# Reshaping a nanobody against a HEAT repeat protein

The nanobody covered a mostly helical surface near the C-terminus of a HEAT repeat domain-containing protein from Eubacteriales. The patch ran from acidic side chains, past an exposed methionine, to the chain's tail.

Target sequence: MIFGDKSKKIETYAKKGKSAKIIPLLTDRKKDVRMSAIKALGNIGDDHCVNNLLLLLGDPDPEIRRQTAASLGDIGKDVCKTHLQSRVKQETDEKVLDAMHDSIMRISAKVGYVK

Starting nanobody: EVQLLESGGGLVQAGDSLRLSCAASGRTSSTAYMGWFRQAPGKEREFVAAIRWKNGRTYYADSVKGRFTISRDNAKNTVYLQMNSLKPEDTAIYYCAAMGEEAVVSGNEDSPDTYWGQGTQVTVSS

A model of the two together, with the target as the first chain:
Amino acid sequence: MIFGDKSKKIETYAKKGKSAKIIPLLTDRKKDVRMSAIKALGNIGDDHCVNNLLLLLGDPDPEIRRQTAASLGDIGKDVCKTHLQSRVKQETDEKVLDAMHDSIMRISAKVGYVK
Amino acid sequence: EVQLLESGGGLVQAGDSLRLSCAASGRTSSTAYMGWFRQAPGKEREFVAAIRWKNGRTYYADSVKGRFTISRDNAKNTVYLQMNSLKPEDTAIYYCAAMGEEAVVSGNEDSPDTYWGQGTQVTVSS
Repeated sequence: MIFGDKSKKIETYAKKGKSAKIIPLLTDRKKDVRMSAIKALGNIGDDHCVNNLLLLLGDPDPEIRRQTAASLGDIGKDVCKTHLQSRVKQETDEKVLDAMHDSIMRISAKVGYVK
Repeated sequence: EVQLLESGGGLVQAGDSLRLSCAASGRTSSTAYMGWFRQAPGKEREFVAAIRWKNGRTYYADSVKGRFTISRDNAKNTVYLQMNSLKPEDTAIYYCAAMGEEAVVSGNEDSPDTYWGQGTQVTVSS
């Protein structure tokens, strides 16, 4: 399967809300495919998307962690914010920290601030 | 340590526009976000809009998205809130806030690295 073919399939599945078709691509050997899948799951945002993305906050690759944080922000659910707040304490990569802070802020603006 | 001075409030009719200003002075070096909250009578204070100082990224409550625009003037340490298409439910005291990173990460507006202005009244009549 050529790279462009997987990318178009991911886009099509995301538009149809077919997270179950995208989730196996989170372990694809090509990083670009994994990154596209992570981004696409952020556009669907069902419970399976959330659960799989939360696991990726611990990925050894900082670019995977950064995109995961961004996708959790796109989903915008309170559970995403809670896990981001916990993970930010352990994160050391500045680009990942920026994405986590941005996503926490985006979710807080949507669901409200704690007094 | 950080002092915030709001201006631009007033009484307007539904559909009108207003522009709020908030000038920051004092020790502003730890300020990560500046923004606006509002409090209507008998309600809890709620988030309106914020701008991240390091990169200019903006954030809006859903209730004001598309109608309000936050902007900044770095040279004057000032943020602005352009409020278009005002509705009676926008009636509130509007508070400027300067927030550190910890306030944002915790989601706690009472964090010690958050500073508040005295507020400016916006009243929108039908």

Numbering runs sequentially along each chain, not by an antibody scheme. Every structure, and every gain, loss or draw, was computed rather than measured. Swaps name binder residues, and each mutant was built on the current lead, initially the starting nanobody.

## V104N/D110I

In CDR3, V104 rested against the target's M105, while D110 had no steady partner. Relative to the current lead, the pair made the predicted interaction neither stronger nor weaker, and was dropped. The pose shifted, leaving N104 grazing target K81, Q85 and S108. The binder's V105 moved onto M105, perhaps compensating.

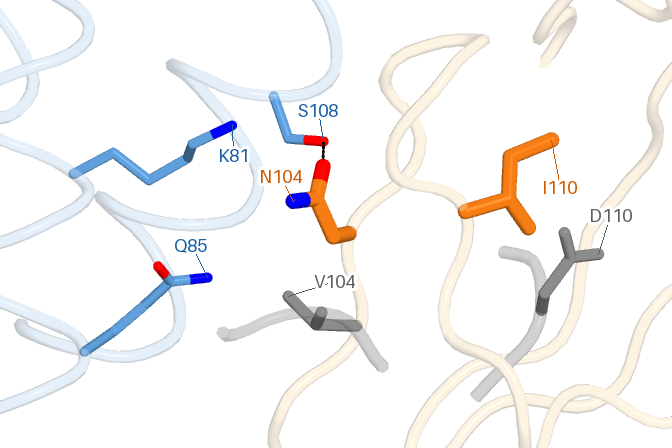
V104N/D110I near target K81, Q85 and S108, with the old binder laid onto the new pose (old side chains gray, new orange, target blue). Only one of the repeated predictions is pictured each time, with dashes for its possible hydrogen bonds; some don't hold up in repeat predictions, and the text doesn't count them.

## A32Y/R52N

A32 in CDR1 made no lasting contact, and R52 in CDR2 formed a salt bridge with target D98. Introduced together, the swaps were neutral for predicted binding and were not kept. Y32 packed against and hydrogen-bonded to target H101, but the binder's salt bridges to D98 vanished, so gains and losses may have cancelled.

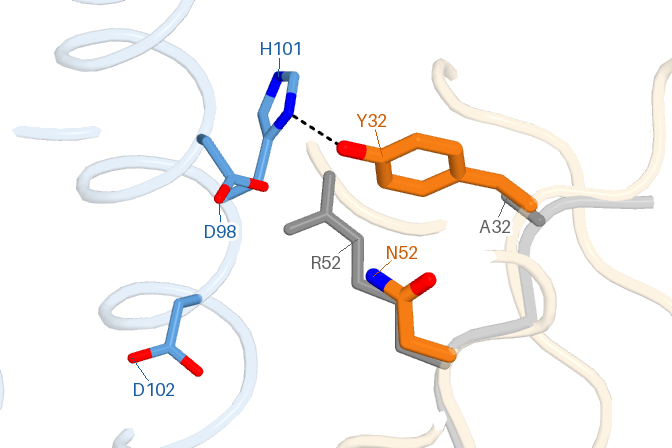
A32Y/R52N with target D98, H101 and D102.

## Y33M/R57S

Y33 in CDR1 lay against target M105. R57 in CDR2 paired with target D102, despite the like charge of R106 nearby. All told, this mutant was predicted to bind more weakly. No reliable pose emerged, leaving the loss of the ring and of the salt bridge both plausible causes.

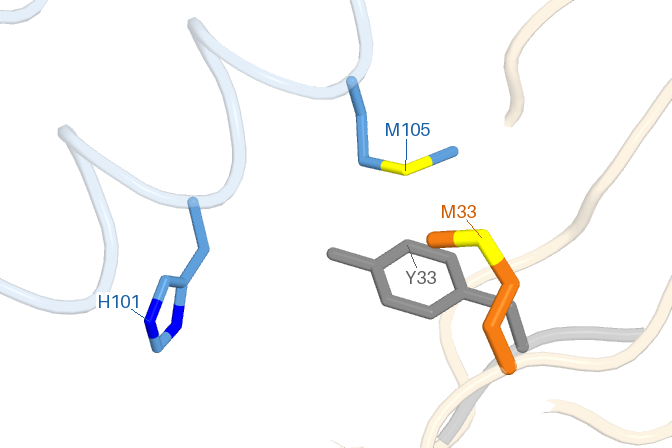
Y33M with target H101 and M105.

## Y33L/R52Y

These swaps replaced the ring on target M105 and the arginine paired with D98. Under them, predicted affinity moved downward. Both L33 and Y52 met M105, while the binder's F47 lost it. Extra hydrophobic packing apparently did not repay the lost contacts.

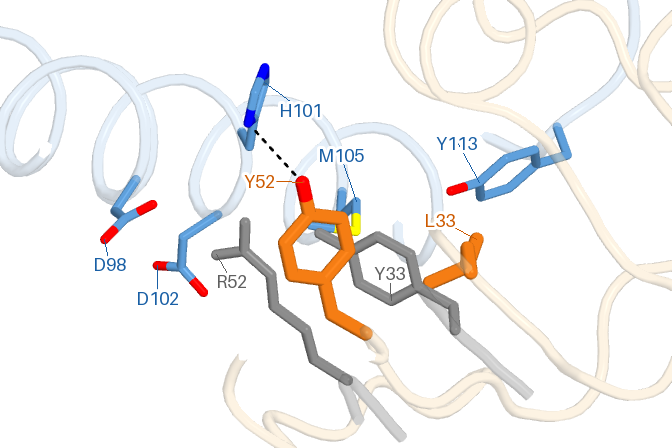
Y33L/R52Y with target D98, H101, D102, M105 and Y113.

## Y59F/G107A

Y59 in CDR2 hydrogen-bonded to target D102 and leaned on D102, M105 and R106. G107 in CDR3 paired backbone to backbone with target V114. The swaps undermined the modelled interaction. F59 kept the packing without the hydrogen bond, while A107 kept its backbone bond and touched target Y113. The missing hydroxyl might have mattered, but the binder's Y33 and R52 picked up D102, so the contacts gave no clear explanation.

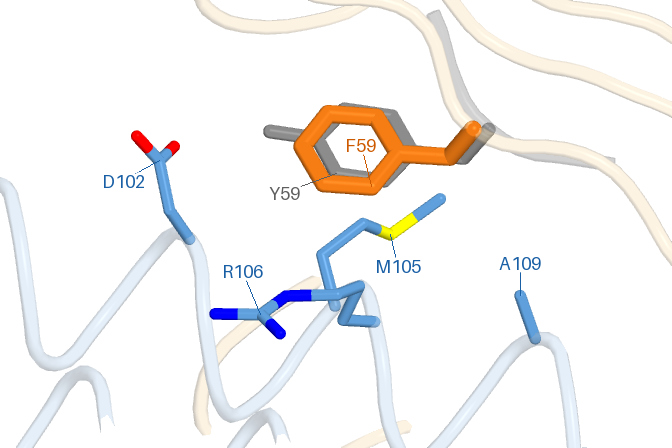
Y59F with target D102, M105, R106 and A109.

## K54E/Y59N

K54 in CDR2 formed a salt bridge with target D98, and Y59 spanned D102, M105 and R106. Against the current lead, the predicted interaction became far weaker. There was no dependable pose. Glutamate probably repelled D98, and the short asparagine may also have left a gap.

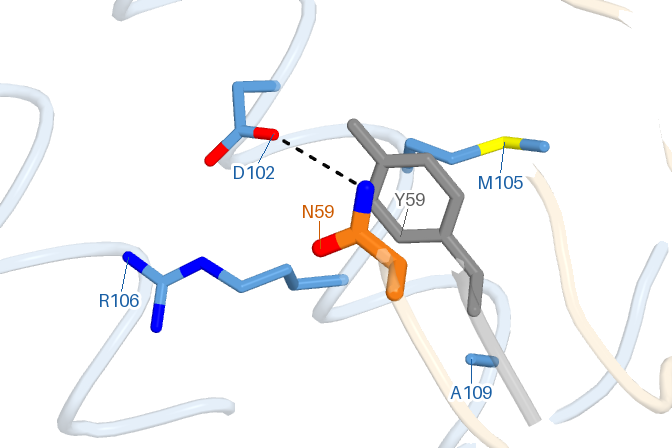
Y59N with target D102, M105, R106 and A109.

## A32Y

This time A32, which had no steady partner, was changed alone. The tyrosine improved predicted binding, and the mutant became the current lead. Y32 made no stable contact itself, but CDR3 gained some, V105 with target I104 and E109 with target K115. The effect may have been indirect, through loop positioning.

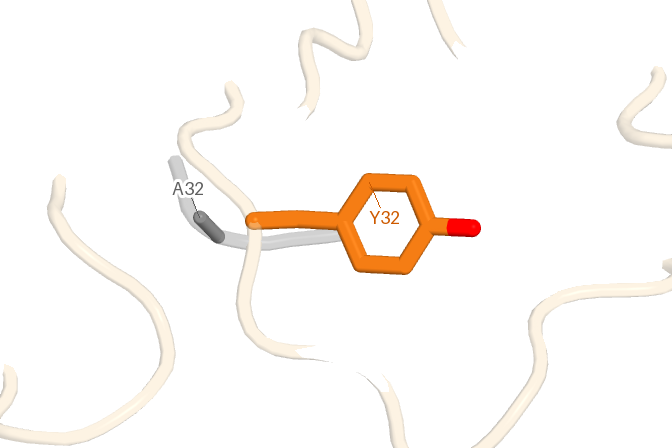
A32Y, with no target residue close enough to draw.

## R52N/Y59M

R52 held target D98, while Y59 bonded to D102 and covered M105 and R106. This mutant was expected to bind more weakly than the current lead. M59 kept that packing, and the binder's N52, Y33 and N55 hydrogen-bonded to D102. These neutral bonds seemingly failed to offset the lost salt bridge and looser packing by binder F47 and V105.

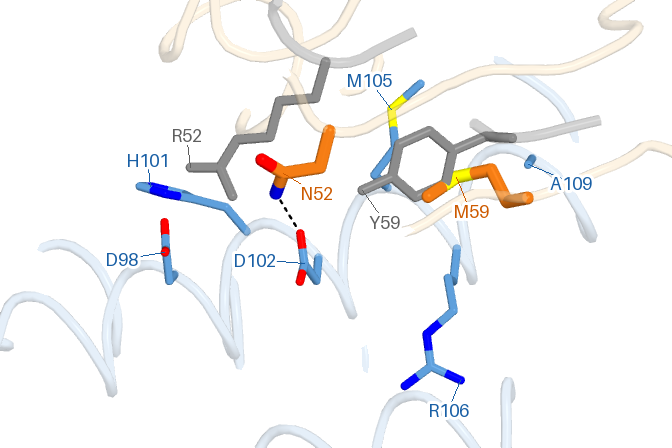
R52N/Y59M with target D98, D102, M105 and R106.

## G107F

In the current lead, G107 only brushed target Q85, V114 and K115. With phenylalanine there, computed affinity fell. The ring reached target M105, S108 and Y113, but binder V105 lost H101 and I104, and E109 lost K115. The bulk probably displaced the rest of CDR3.

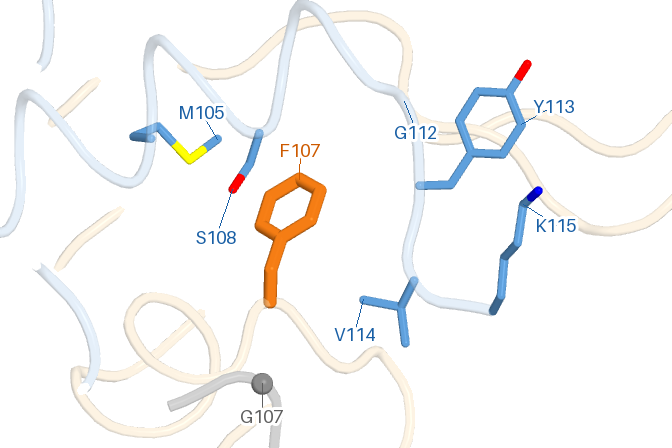
G107F with target M105, S108, Y113, V114 and K115.

## Y33E/R52N/Y59M

Y33 sat on target M105, R52 paired with D98, and Y59 touched D102, M105 and R106. Together the swaps greatly reinforced the predicted interaction, and this became the current lead. E33 stayed on M105 and hydrogen-bonded to target Y113. N52 bonded to D102 and touched M105, while M59 extended to A109.

Only Y33E separated this mutant from R52N/Y59M, so the glutamate made the difference in this background. Plausibly its methylenes covered the methionine while its carboxylate accepted a bond from the tyrosine hydroxyl.

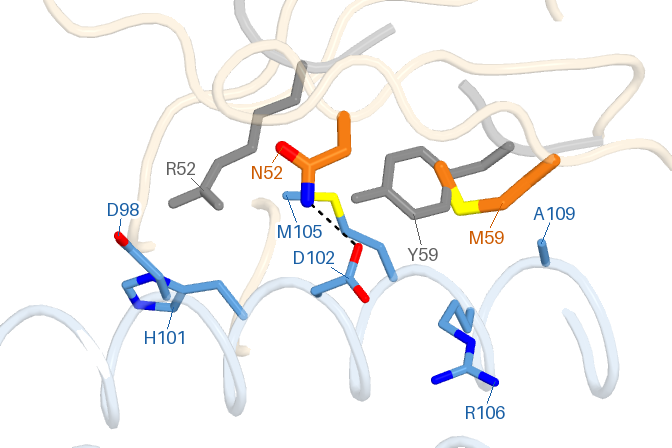
R52N/Y59M in the triple mutant, with target D98, D102, M105, R106 and A109.

## E33Y/N52R/V104I

E33 touched target M105 and Y113, N52 touched D102 and M105, and V104 lay on H101 and M105. Relative to the current lead, the swaps made the predicted interaction much weaker. I104 kept the valine's partners and R52 regained D98, but Y33 bonded to D102 instead of Y113, and binder N55 lost D102. Undoing that polar network seemed the likeliest cause.

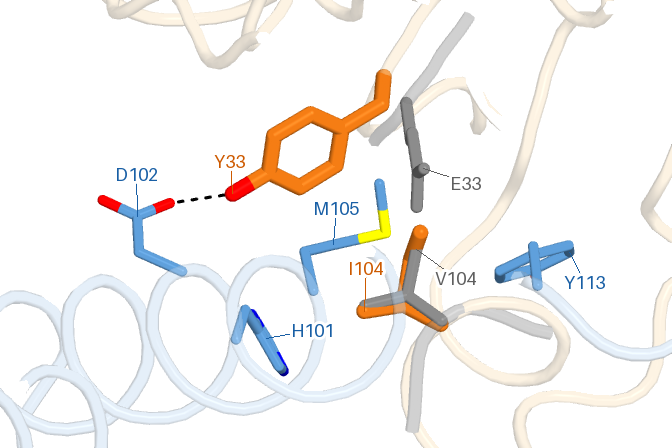
E33Y/V104I with target H101, D102, M105 and Y113.

## V105D

The binder's V105 nestled against target V88, its backbone bonded to Q85. Aspartate was a major setback for predicted binding. No credible pose was found, presumably because a charge is costly to bury against a hydrophobic side chain.

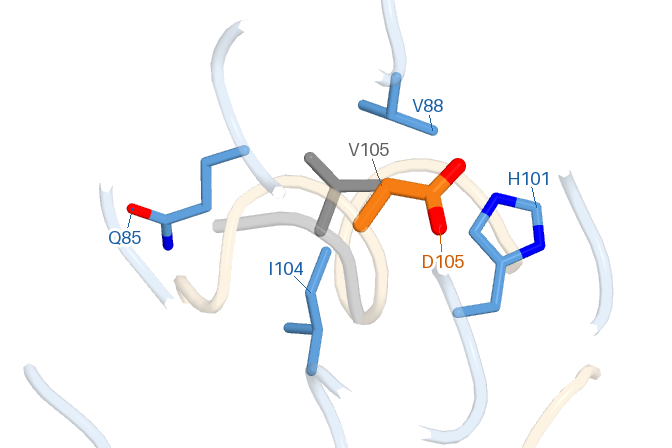
V105D laid onto the earlier pose, with target Q85, V88, H101 and I104.

## N52F/V105I

N52 bonded to target D102 beside M105, and V105 contacted Q85 and V88. Overall, this mutant was predicted to bind far more weakly. It lacked a trustworthy pose. Phenylalanine could not supply the hydrogen bond, and isoleucine may have crowded its site, but neither was tested alone.

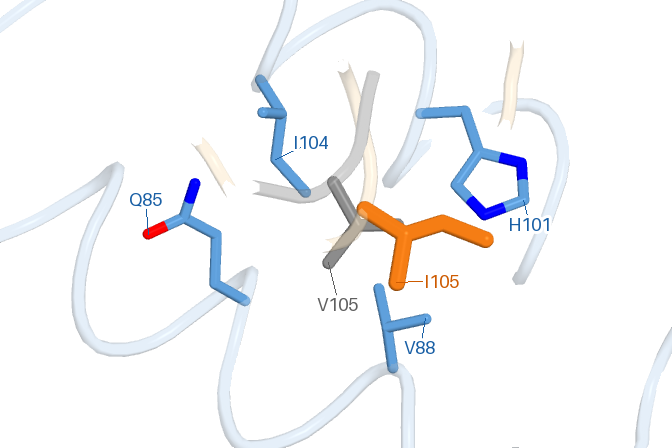
V105I with target Q85, V88, H101 and I104.

## Y32E/N55D

By now Y32 rested on target H101, and N55 in CDR2 bonded to D102. Under these swaps, predicted affinity dropped sharply. The pose was unresolved, but removing the ring and adding acids near target D98 and D102 could both have hurt.

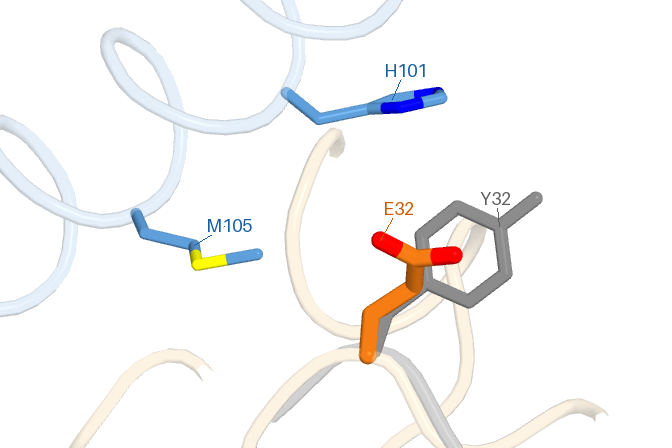
Y32E laid onto the earlier pose, with target H101 and M105.

## N52D/G107P/E109Y

N52 bonded to target D102. G107 and E109 both paired with the backbone of target V114, and E109 also touched Y113 and K115. The swaps severely undermined the modelled interaction, and no convincing pose remained. Aspartate may have repelled D102, and proline, lacking an amide hydrogen, may have broken the backbone pairing. The tyrosine's share was unknown.

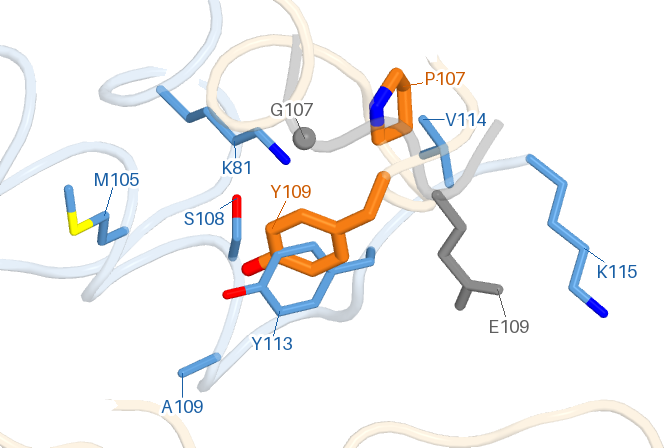
G107P/E109Y laid onto the earlier pose, with target M105, S108, Y113, V114 and K115.

## Y32N/M59E

Y32 covered target H101, and M59 lay across M105, R106 and A109. Compared with the current lead, the predicted interaction was far weaker. Without a firm pose, I could only infer that polar replacements suited these packing sites poorly, despite the positive charge of R106.

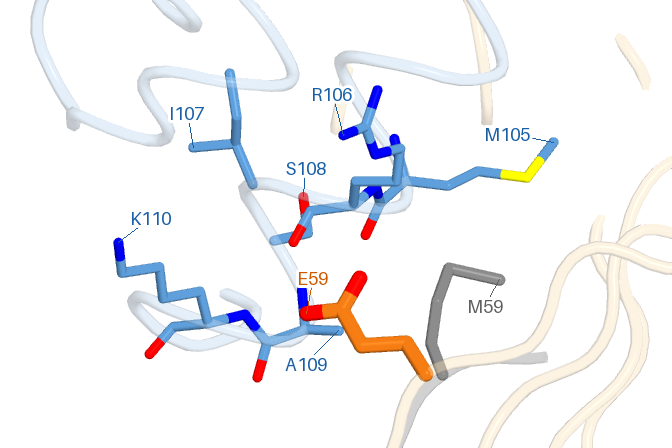
M59E laid onto the earlier pose, with target M105, R106 and A109.

## T31I/D110N

T31 in CDR1 had no steady partner, and D110 just skimmed target K115. The pair improved predicted binding and was kept. Neither new side chain gained a contact, but K115 acquired a salt bridge with binder E109, packing with framework E44 and a bond to the backbone of R45. The contacts did not reveal which swap was responsible.

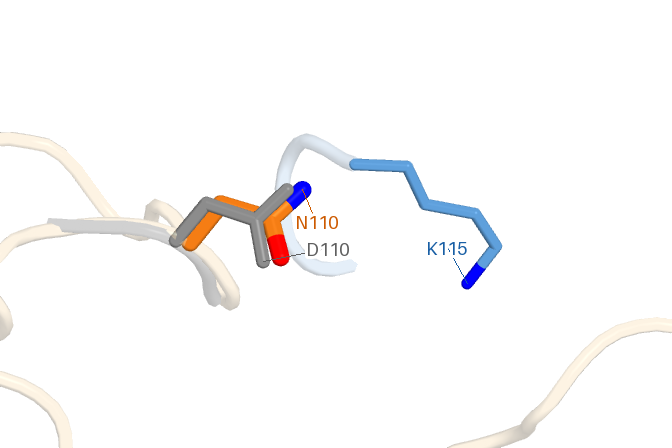
D110N with target K115.

## What the target wants

That mutant was the best overall. It carried T31I/A32Y/Y33E/R52N/Y59M/D110N and was predicted to bind far better than the start, with a confidently modelled interface.

Final nanobody: EVQLLESGGGLVQAGDSLRLSCAASGRTSSIYEMGWFRQAPGKEREFVAAINWKNGRTMYADSVKGRFTISRDNAKNTVYLQMNSLKPEDTAIYYCAAMGEEAVVSGNENSPDTYWGQGTQVTVSS

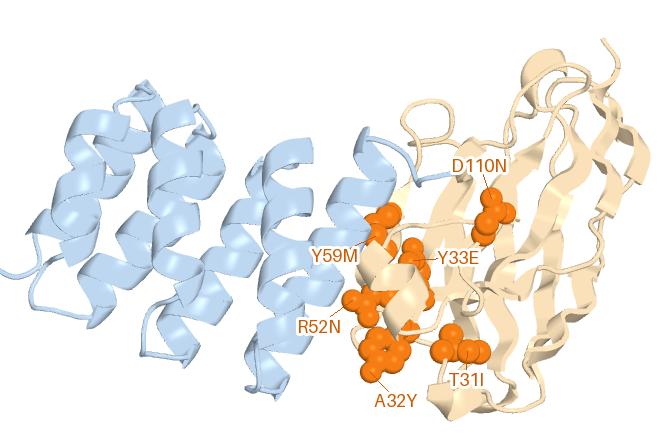
The final complex, with the target pale blue, the binder pale orange and the changed side chains as orange spheres.

The predictions favored surrounding target M105 with binder E33, N52, M59 and V104, with E33 also bonding to Y113. N52 and M59 appeared in a better design only alongside E33. The acidic patch suited cations and hydrogen-bond donors: binder K54 for D98, and N52, N55 and R57 for D102. Tyrosine at 32 helped, eventually resting on target H101.

In CDR3, the models favored valine at 105 against target V88, glycine at 107 for backbone pairing with V114, and glutamate at 109 for K115. Framework F37 and F47 supplied aromatic packing for target Y113.

They argued against charge at binder position 105 and bulk at 107. Acids at 52, 54 or 55 and polar replacements at 32 or 59 also looked worth avoiding, though those were only tested in combination.